Researcher: The target is a DUF2442 domain-containing protein from Clostridium: MVKEVIPKDDYILQLKLNTKEKILFDVKPYLNIGDFIILKDLKEFENFIADEGGVCWNCGVSLSWDTILK

The starting binder is a nanobody: EVQLVESGGGLVQAGGSLRLSCAASGFTFSVYIMTWYRQAPGKEREWVAAILSDGNQVYADSVKGRFTISRDNSKNTVYLQMNSLKPEDTAVYYCNVKERVAPYGFSSYWGQGTQVTVSS

Modelled complex:
Amino acid sequence: MVKEVIPKDDYILQLKLNTKEKILFDVKPYLNIGDFIILKDLKEFENFIADEGGVCWNCGVSLSWDTILK
Amino acid sequence: EVQLVESGGGLVQAGGSLRLSCAASGFTFSVYIMTWYRQAPGKEREWVAAILSDGNQVYADSVKGRFTISRDNSKNTVYLQMNSLKPEDTAVYYCNVKERVAPYGFSSYWGQGTQVTVSS
Repeated sequence: MVKEVIPKDDYILQLKLNTKEKILFDVKPYLNIGDFIILKDLKEFENFIADEGGVCWNCGVSLSWDTILK
Repeated sequence: EVQLVESGGGLVQAGGSLRLSCAASGFTFSVYIMTWYRQAPGKEREWVAAILSDGNQVYADSVKGRFTISRDNSKNTVYLQMNSLKPEDTAVYYCNVKERVAPYGFSSYWGQGTQVTVSS
């Protein structure tokens, strides 16, 4: 279960699990796909909510935990 | 009620220009990201450009350098200036806004579209 999501440099998300394990996820492969292009603006990249389904950015894109935690 | 109304489409020769407008109502326009999409017959809807609430602009590679998105918050209107038009730009152009819905996710609102046809 993801307890915390921290935006890092170079479009990386750091995930902290309830086990205290840390996972790094690279968003860069998505940055040329539709509305994800908006995330190139770092203010928008940092503007998200993480909940039970995944990460949802203010600009209207989301990635599921299934995708992020493959 | 959210409403988006596109206008400014038409028939133009390759190399020409058009300016599209999208008049918005039913939401606080100035704080939302506004996006243009387009859809050619038989193809999936394609993302074109977005303008952020702070005025920053983002473009698809296929239109970068030729199209300019802008907004006028006093008129609740977003514009798409299209220069150096090519036949492959032929499509119905749609204005879009996304609204966050509880507890998570987004609702998309679309206009009815405006036809742009570029002849060679």

Where do they meet?

Modeller: Numbering runs sequentially along each chain, with no antibody scheme. The binder's framework residues Y37 and W47 hydrogen-bond to target D35, while CDR2 covers the target's helical I37, I38 and E44 and loop residue D41. CDR1 touches target C59. CDR3 reaches target I49, C56, N58 and G60, and its K98 forms a salt bridge with target D35. All structures and outcomes here are computed predictions, untested by experiment.

Researcher: The first step is F106V in CDR3, where the phenylalanine rests on target C56, N58 and G60. Does it give better affinity than the starting design, our baseline?

Modeller: No, predicted affinity is about equal, so F106 stays. The variant has no reliable pose, leaving no contacts to explain the tie.

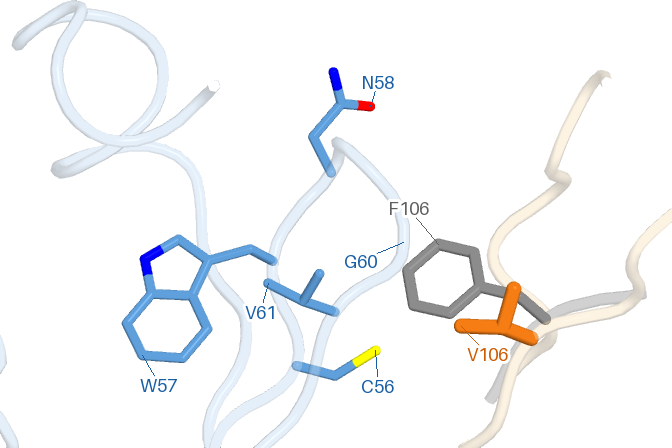
F106V is shown with the old side chain gray, the new one orange and target C56, W57, N58, G60 and V61 blue. Only one of the repeated predictions is pictured each time, with dashes for its possible hydrogen bonds; the discussion ignores those that don't recur across predictions.

Researcher: CDR3's P103 grazes target D51. Tell me if P103T compromises binding.

Modeller: It doesn't; it strengthens predicted binding and joins the baseline. T103 only brushes target I49, but binder Y104 now lies against I49, while binder R100 leaves it and hydrogen-bonds to target N58. Removing proline's backbone constraint may let the loop settle differently.

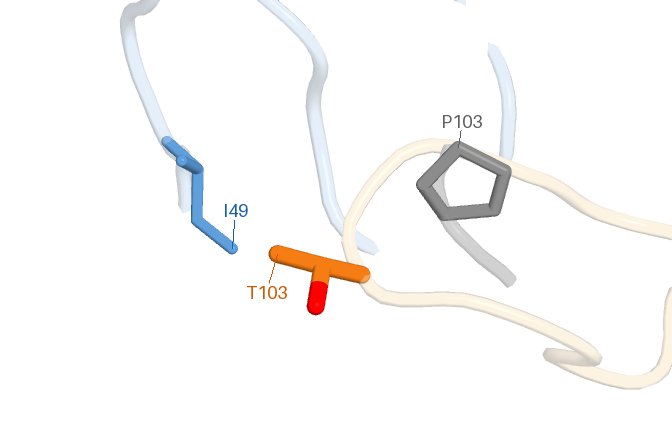
P103T appears beside target I49, with the old binder laid onto the new pose.

Researcher: CDR1's I33 contacts target I38 and C59, and CDR3's Y104 contacts target I49 and D51. How does I33D/Y104N alter recognition?

Modeller: Predicted recognition worsens greatly, with no dependable pose, and neither mutation is kept. Putting a charge against nonpolar side chains and losing an aromatic surface could each be costly.

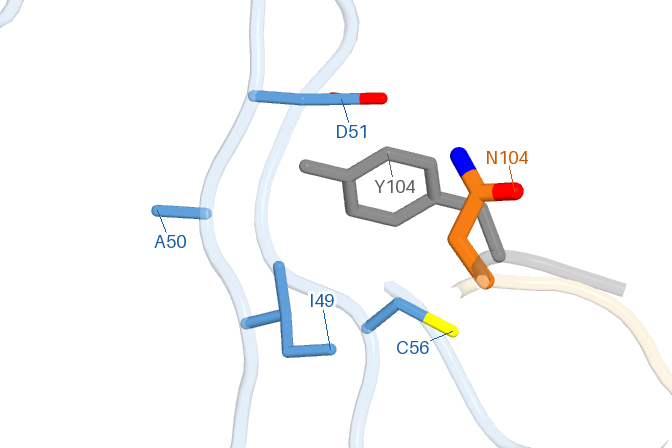
Y104N is overlaid on the earlier pose, near target I49, A50, D51 and C56.

Researcher: N56 in CDR2 hydrogen-bonds to target D41. What's the likely effect of N56L?

Modeller: Likely a large loss in binding, so the baseline stands. The variant cannot be placed with confidence. Leucine cannot make that hydrogen bond, on which this baseline may depend.

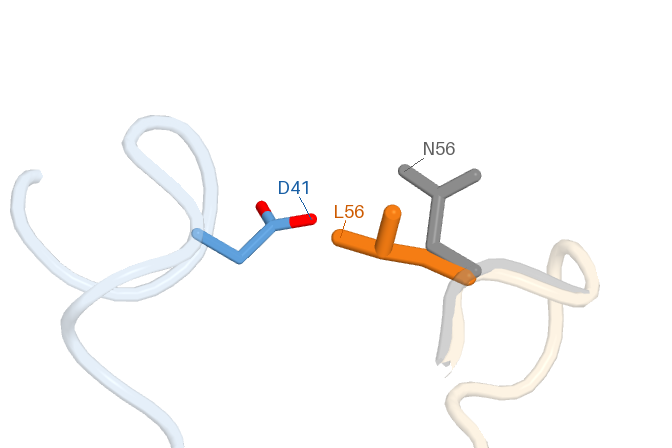
N56L is overlaid on the earlier pose beside target D41.

Researcher: Binder I33 sits against target I38 and C59, while CDR2's S53 has no consistent partner. Does I33T/S53N give better affinity than the baseline?

Modeller: Yes, better predicted affinity, and both carry forward. T33 hydrogen-bonds to the backbone of target C59, and N53 lightly touches target N58. The pose shifts: binder T35 gains packing and a hydrogen bond with target D35, as binder Y37 loses its bond there. Binder L52 trades target D41 for I38, and binder N56 loses its bond to D41. Threonine's hydroxyl plausibly suits the loop backbone, but the mutations' contributions cannot be separated.

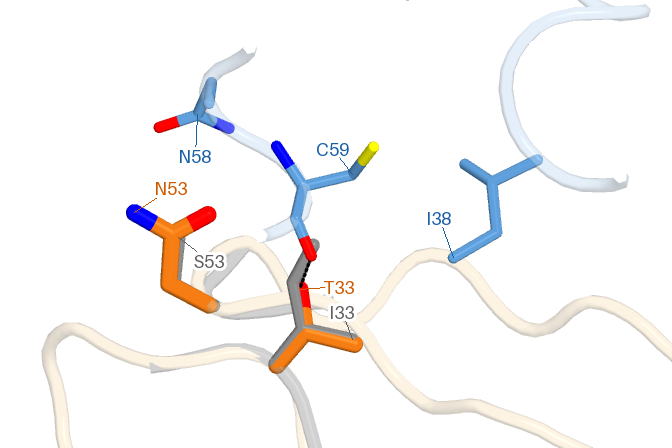
I33T/S53N appears with target I38, N58 and C59, with the old binder laid onto the new pose.

Researcher: CDR1's T35 now hydrogen-bonds to target D35, and CDR3's G105 skims target C56 and S62. Tell me if T35D/G105L compromises binding.

Modeller: Yes, predicted binding is severely compromised, and the pair is dropped. No reliable pose emerges. The new aspartate may repel target D35, and leucine may not fit where glycine does.

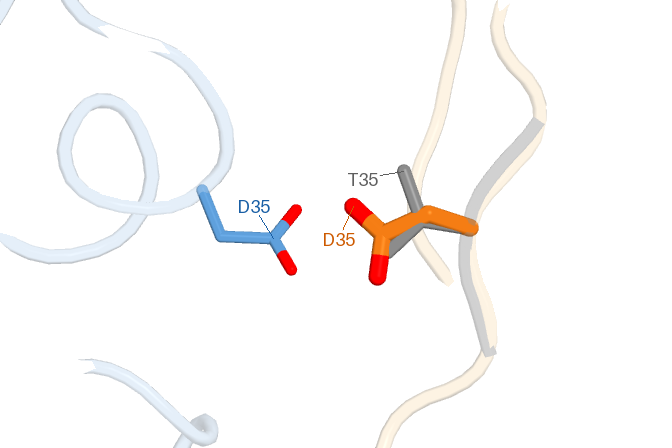
The binder's T35D is overlaid on the earlier pose beside target D35.

Researcher: CDR2's L52 lies against target I38 and E44, with binder G105 still skimming target C56 and S62. How does L52Y/G105Y alter recognition?

Modeller: Modelled recognition worsens sharply, so the baseline holds. There is no trustworthy pose to inspect, though either added ring could crowd the interface.

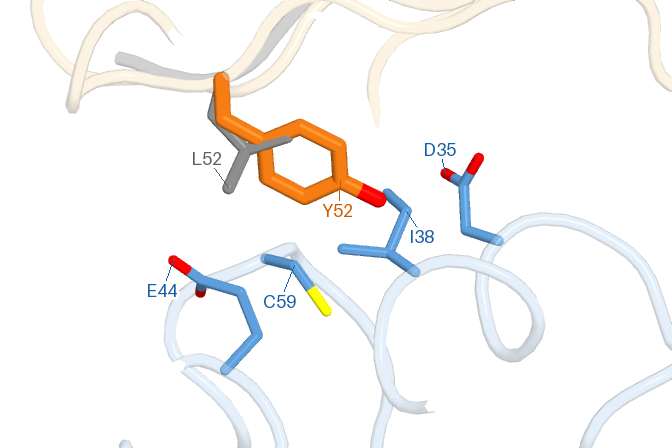
L52Y is overlaid on the earlier pose among target D35, I38, E44 and C59.

Researcher: Binder N53 brushes target N58, and binder F106 now covers target C56, G60, V61 and S62. What's the likely effect of N53D/F106M?

Modeller: Likely a loss in binding, and neither is kept. D53 still brushes target N58, but M106 packs only against target G60. Binder R100 loses its packing on target C56, and binder Y104 its bond to the backbone of target L63. A flat ring may cover these strands better than a flexible chain, although the added charge could also matter.

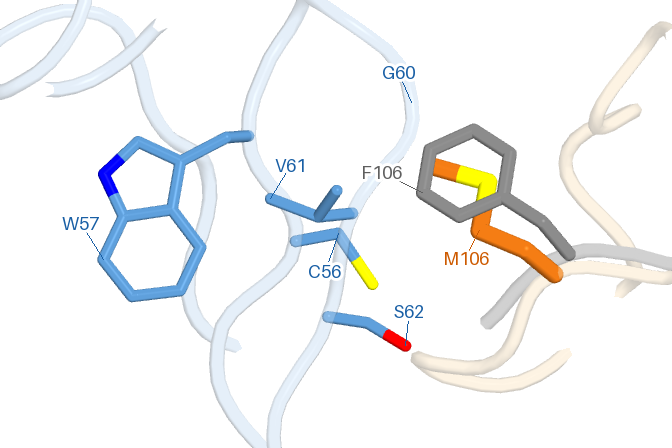
F106M is shown against target C56, W57, G60, V61 and S62.

Researcher: Y32 in CDR1 makes no stable contact with the target. Does Y32I improve affinity over the baseline?

Modeller: No, predicted affinity is poorer, so Y32 stays. I32 just reaches target N58, C59 and G60. Binder N56 gains hydrogen bonds to target D41 and E44, and binder V58 meets target I38. However, binder R100 loses its salt bridge to target D51, and binder T35 and W47 lose packing on target D35 and G34, respectively. The tyrosine may help position other residues.

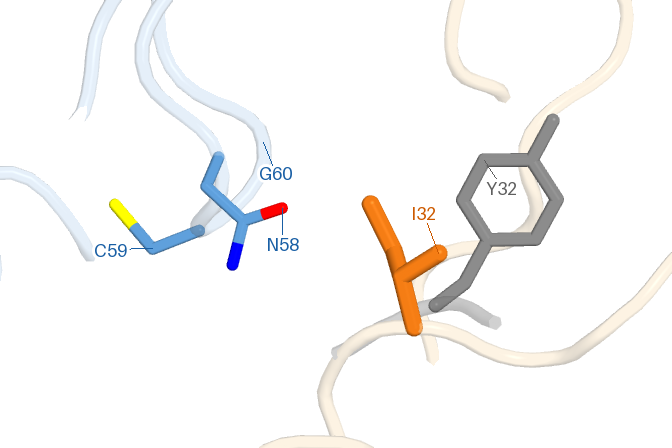
Y32I is shown near target N58, C59 and G60.

Researcher: CDR2's A50 touches target I38. Binder Y104 now nestles against target G53, G54, C56, S62, L63 and S64, hydrogen-bonding to S62 and the backbones of L63 and S64. Tell me if A50S/Y104V compromises binding.

Modeller: Yes, heavily in the prediction, and both are discarded. No convincing pose remains. Valine has neither tyrosine's reach nor its hydroxyl, a plausible cause, though serine also brings polarity against the target's nonpolar I38.

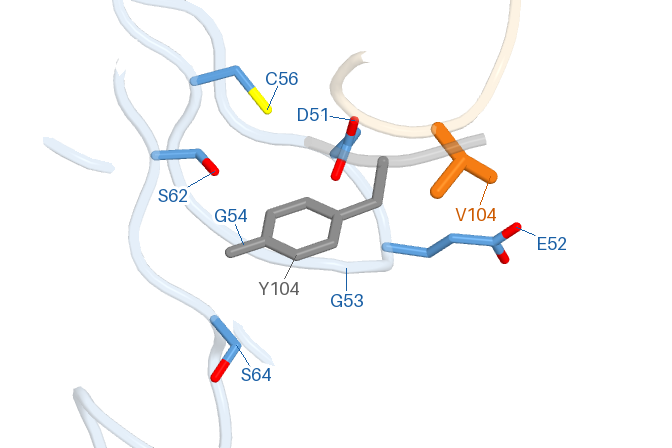
Y104V is shown with target D51, G53, G54, C56, S62 and S64.

Researcher: On this baseline, binder F106 spans target C56, G60, V61 and S62. How does F106V alter recognition now?

Modeller: Predicted recognition worsens, and F106 remains. V106 only grazes target G60 and S62, and binder Y104 loses packing on target G54, C56 and S62. The same mutation is neutral in the first step, so the ring seems to matter more in this pose, perhaps by supporting Y104.

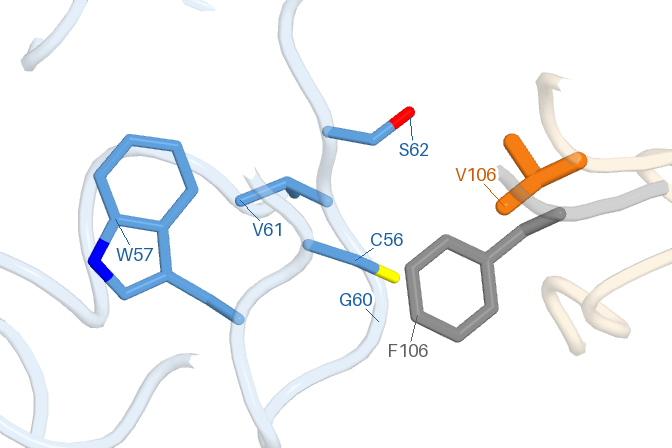
F106V is shown against target C56, W57, G60, V61 and S62.

Researcher: In CDR3, K98 forms a salt bridge with target D35 and touches target G60, while R100 forms one with target D51 and touches target C56. What's the likely effect of K98Y/R100Y?

Modeller: Likely a large loss in binding, so the baseline is unchanged. The variant finds no reliable placement. Neutral tyrosines cannot replace either salt bridge, which probably hurts, but this step cannot show which position matters more.

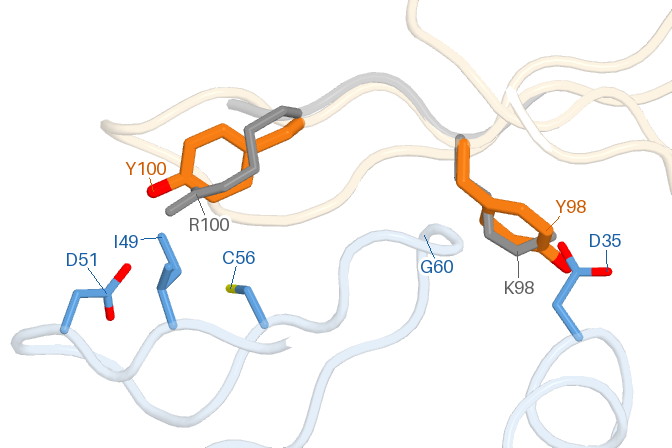
K98Y/R100Y is overlaid on the earlier pose with target D35, I49, D51, C56 and G60.

Researcher: Next is L52Y alone, at the CDR2 leucine that contacts target I38 and E44. Does it give better affinity than the baseline?

Modeller: No, predicted affinity is far poorer, with no dependable pose, and it is dropped. This mutation therefore suffices for a large loss without G105Y. Tyrosine is probably too bulky beside the target's helix.

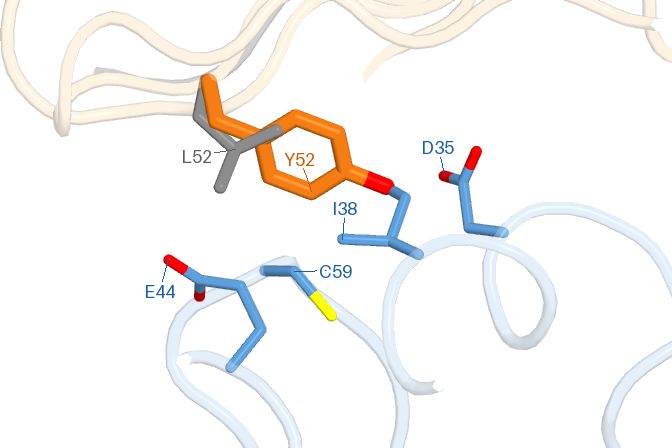
L52Y is laid onto the earlier pose near target D35, I38, E44 and C59.

Researcher: Binder N53 lightly contacts target N58, and CDR3's N96 just reaches target D35. Tell me if N53T/N96H compromises binding.

Modeller: Yes, predicted binding falls steeply, and neither is adopted. The pose is uncertain, and such faint original contacts do not explain so large a loss.

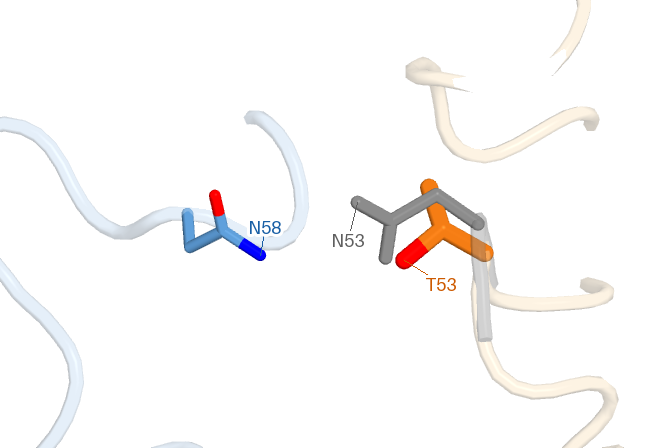
N53T is shown beside target N58.

Researcher: Binder Y104 hydrogen-bonds to target S62, L63 and S64, and its neighbour G105 skims target C56 and S62. How does Y104F/G105A alter recognition?

Modeller: Modelled recognition worsens, so the baseline stays. F104 lies instead on target A50, D51 and G53 through C56, without those hydrogen bonds, and A105 has no consistent contact. Binder R100 loses its salt bridge to target D51 and its packing on C56, and binder F106 loses target V61. The hydroxyl may hold the ring in place, though alanine could also distort the loop.

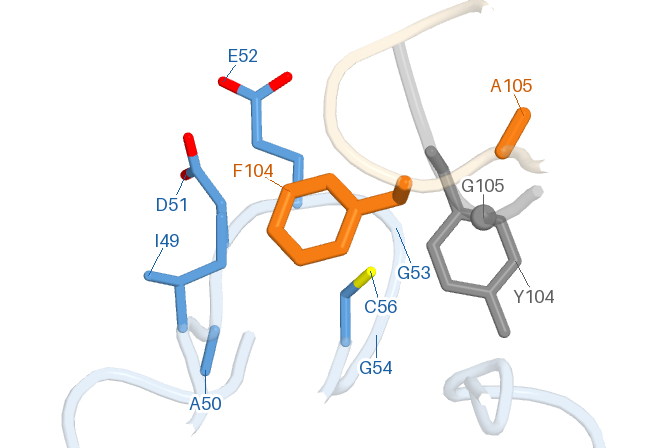
Y104F/G105A is shown with target I49, A50, D51, G53, G54 and C56.

Researcher: In CDR2, L52 rests on target I38 and E44, while N56 now only grazes target D41. What's the likely effect of L52V/N56L?

Modeller: Likely a gain in binding, and both enter the baseline. V52 keeps target I38 but leaves E44, L56 packs against target D41, and binder V58 gains target I38. N56L alone is very costly in the fourth step, where it removes a hydrogen bond. Here that bond is already gone, which may free the position for packing. The smaller valine may also make room, so neither mutation gets sole credit.

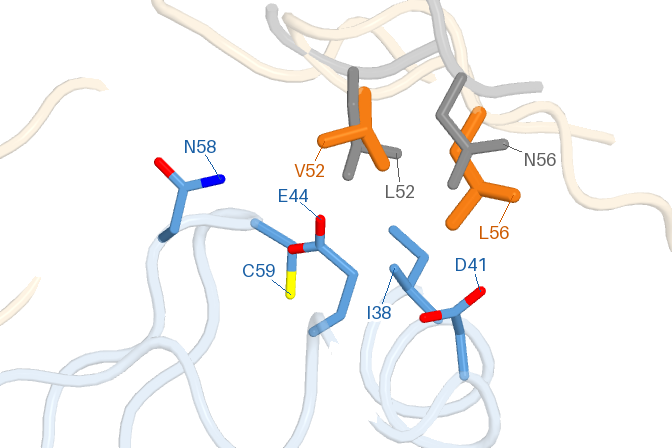
L52V/N56L is shown with target I38, D41, E44, N58 and C59.

Researcher: Binder L56 touches target D41, and CDR2's V58 covers target I37 and I38. Does L56H/V58T give better affinity than this baseline?

Modeller: No, computed affinity is far poorer, and the pair is set aside. No pose is convincing. Both mutations add polarity, which may undermine CDR2's nonpolar packing along the helix.

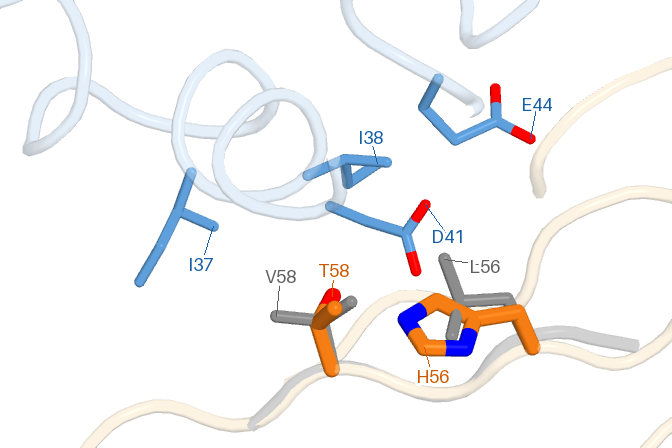
L56H/V58T is overlaid on the earlier pose with target I37, I38, D41 and E44.

Researcher: Binder G105 brushes target C56 and S62, and binder F106 covers both, plus target G60 and V61. Tell me if G105K/F106V compromises binding.

Modeller: Yes, predicted binding is greatly weakened, and neither is kept. K105 finds no steady partner, and V106 only skims target G60 and S62. Binder Y104 loses packing on target G54 and C56 and its hydrogen bond to S62. This resembles F106V in the eleventh step. Lysine may deepen the loss, but the baselines differ.

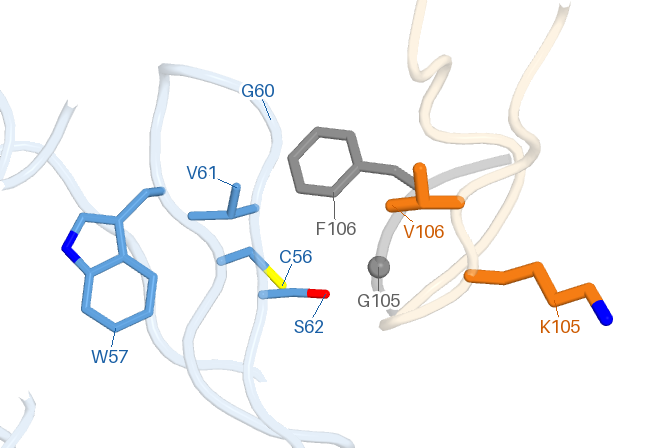
G105K/F106V is shown against target C56, W57, G60, V61 and S62.

Researcher: Which design is best overall?

Modeller: The one carrying I33T/L52V/S53N/N56L/P103T: EVQLVESGGGLVQAGGSLRLSCAASGFTFSVYTMTWYRQAPGKEREWVAAIVNDGLQVYADSVKGRFTISRDNSKNTVYLQMNSLKPEDTAVYYCNVKERVATYGFSSYWGQGTQVTVSS

It is predicted to bind far better than the start, with moderate confidence in its interface.

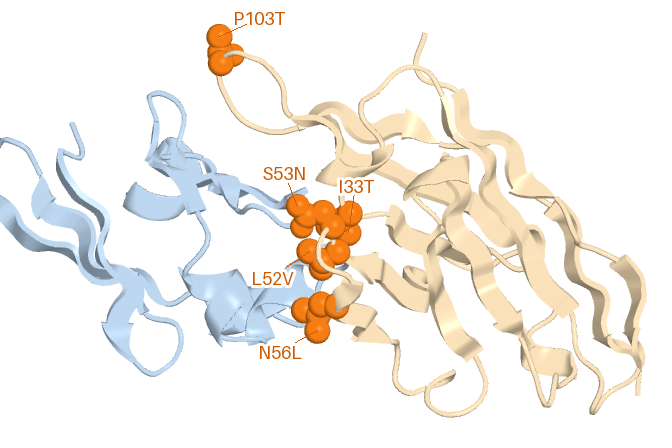
The whole final complex is shown with the target pale blue, the binder pale orange and side chains that differ from the start as orange spheres.

Researcher: What does this target want from a binder?

Modeller: The predictions favor aromatic CDR3 residues on the target's strands: Y104, hydrogen-bonding to target S62, L63 and S64, and F106, covering target C56 and G60 through S62. They favor keeping the binder's positive K98 and R100 opposite target D35 and D51. Further hydrogen bonds run from binder T35 and W47 to target D35, from binder T33 to target C59's backbone, and from binder N53 to target N58.

Around target I37 and I38, they favor compact nonpolar side chains, the binder's A50, V52 and V58. Binder L56 on target D41 is favored only in the later pose, alongside V52. Binder D54 remains close to the like-charged target E44, a possible weakness that no step tests.

The predictions argue against tyrosine at binder position 52, isoleucine at 32 and, in the later pose, valine at 106. Less certainly, because those mutations come in pairs, they favor keeping binder G105 and avoiding acids at 33 and 35 or added polarity at 50 and 58.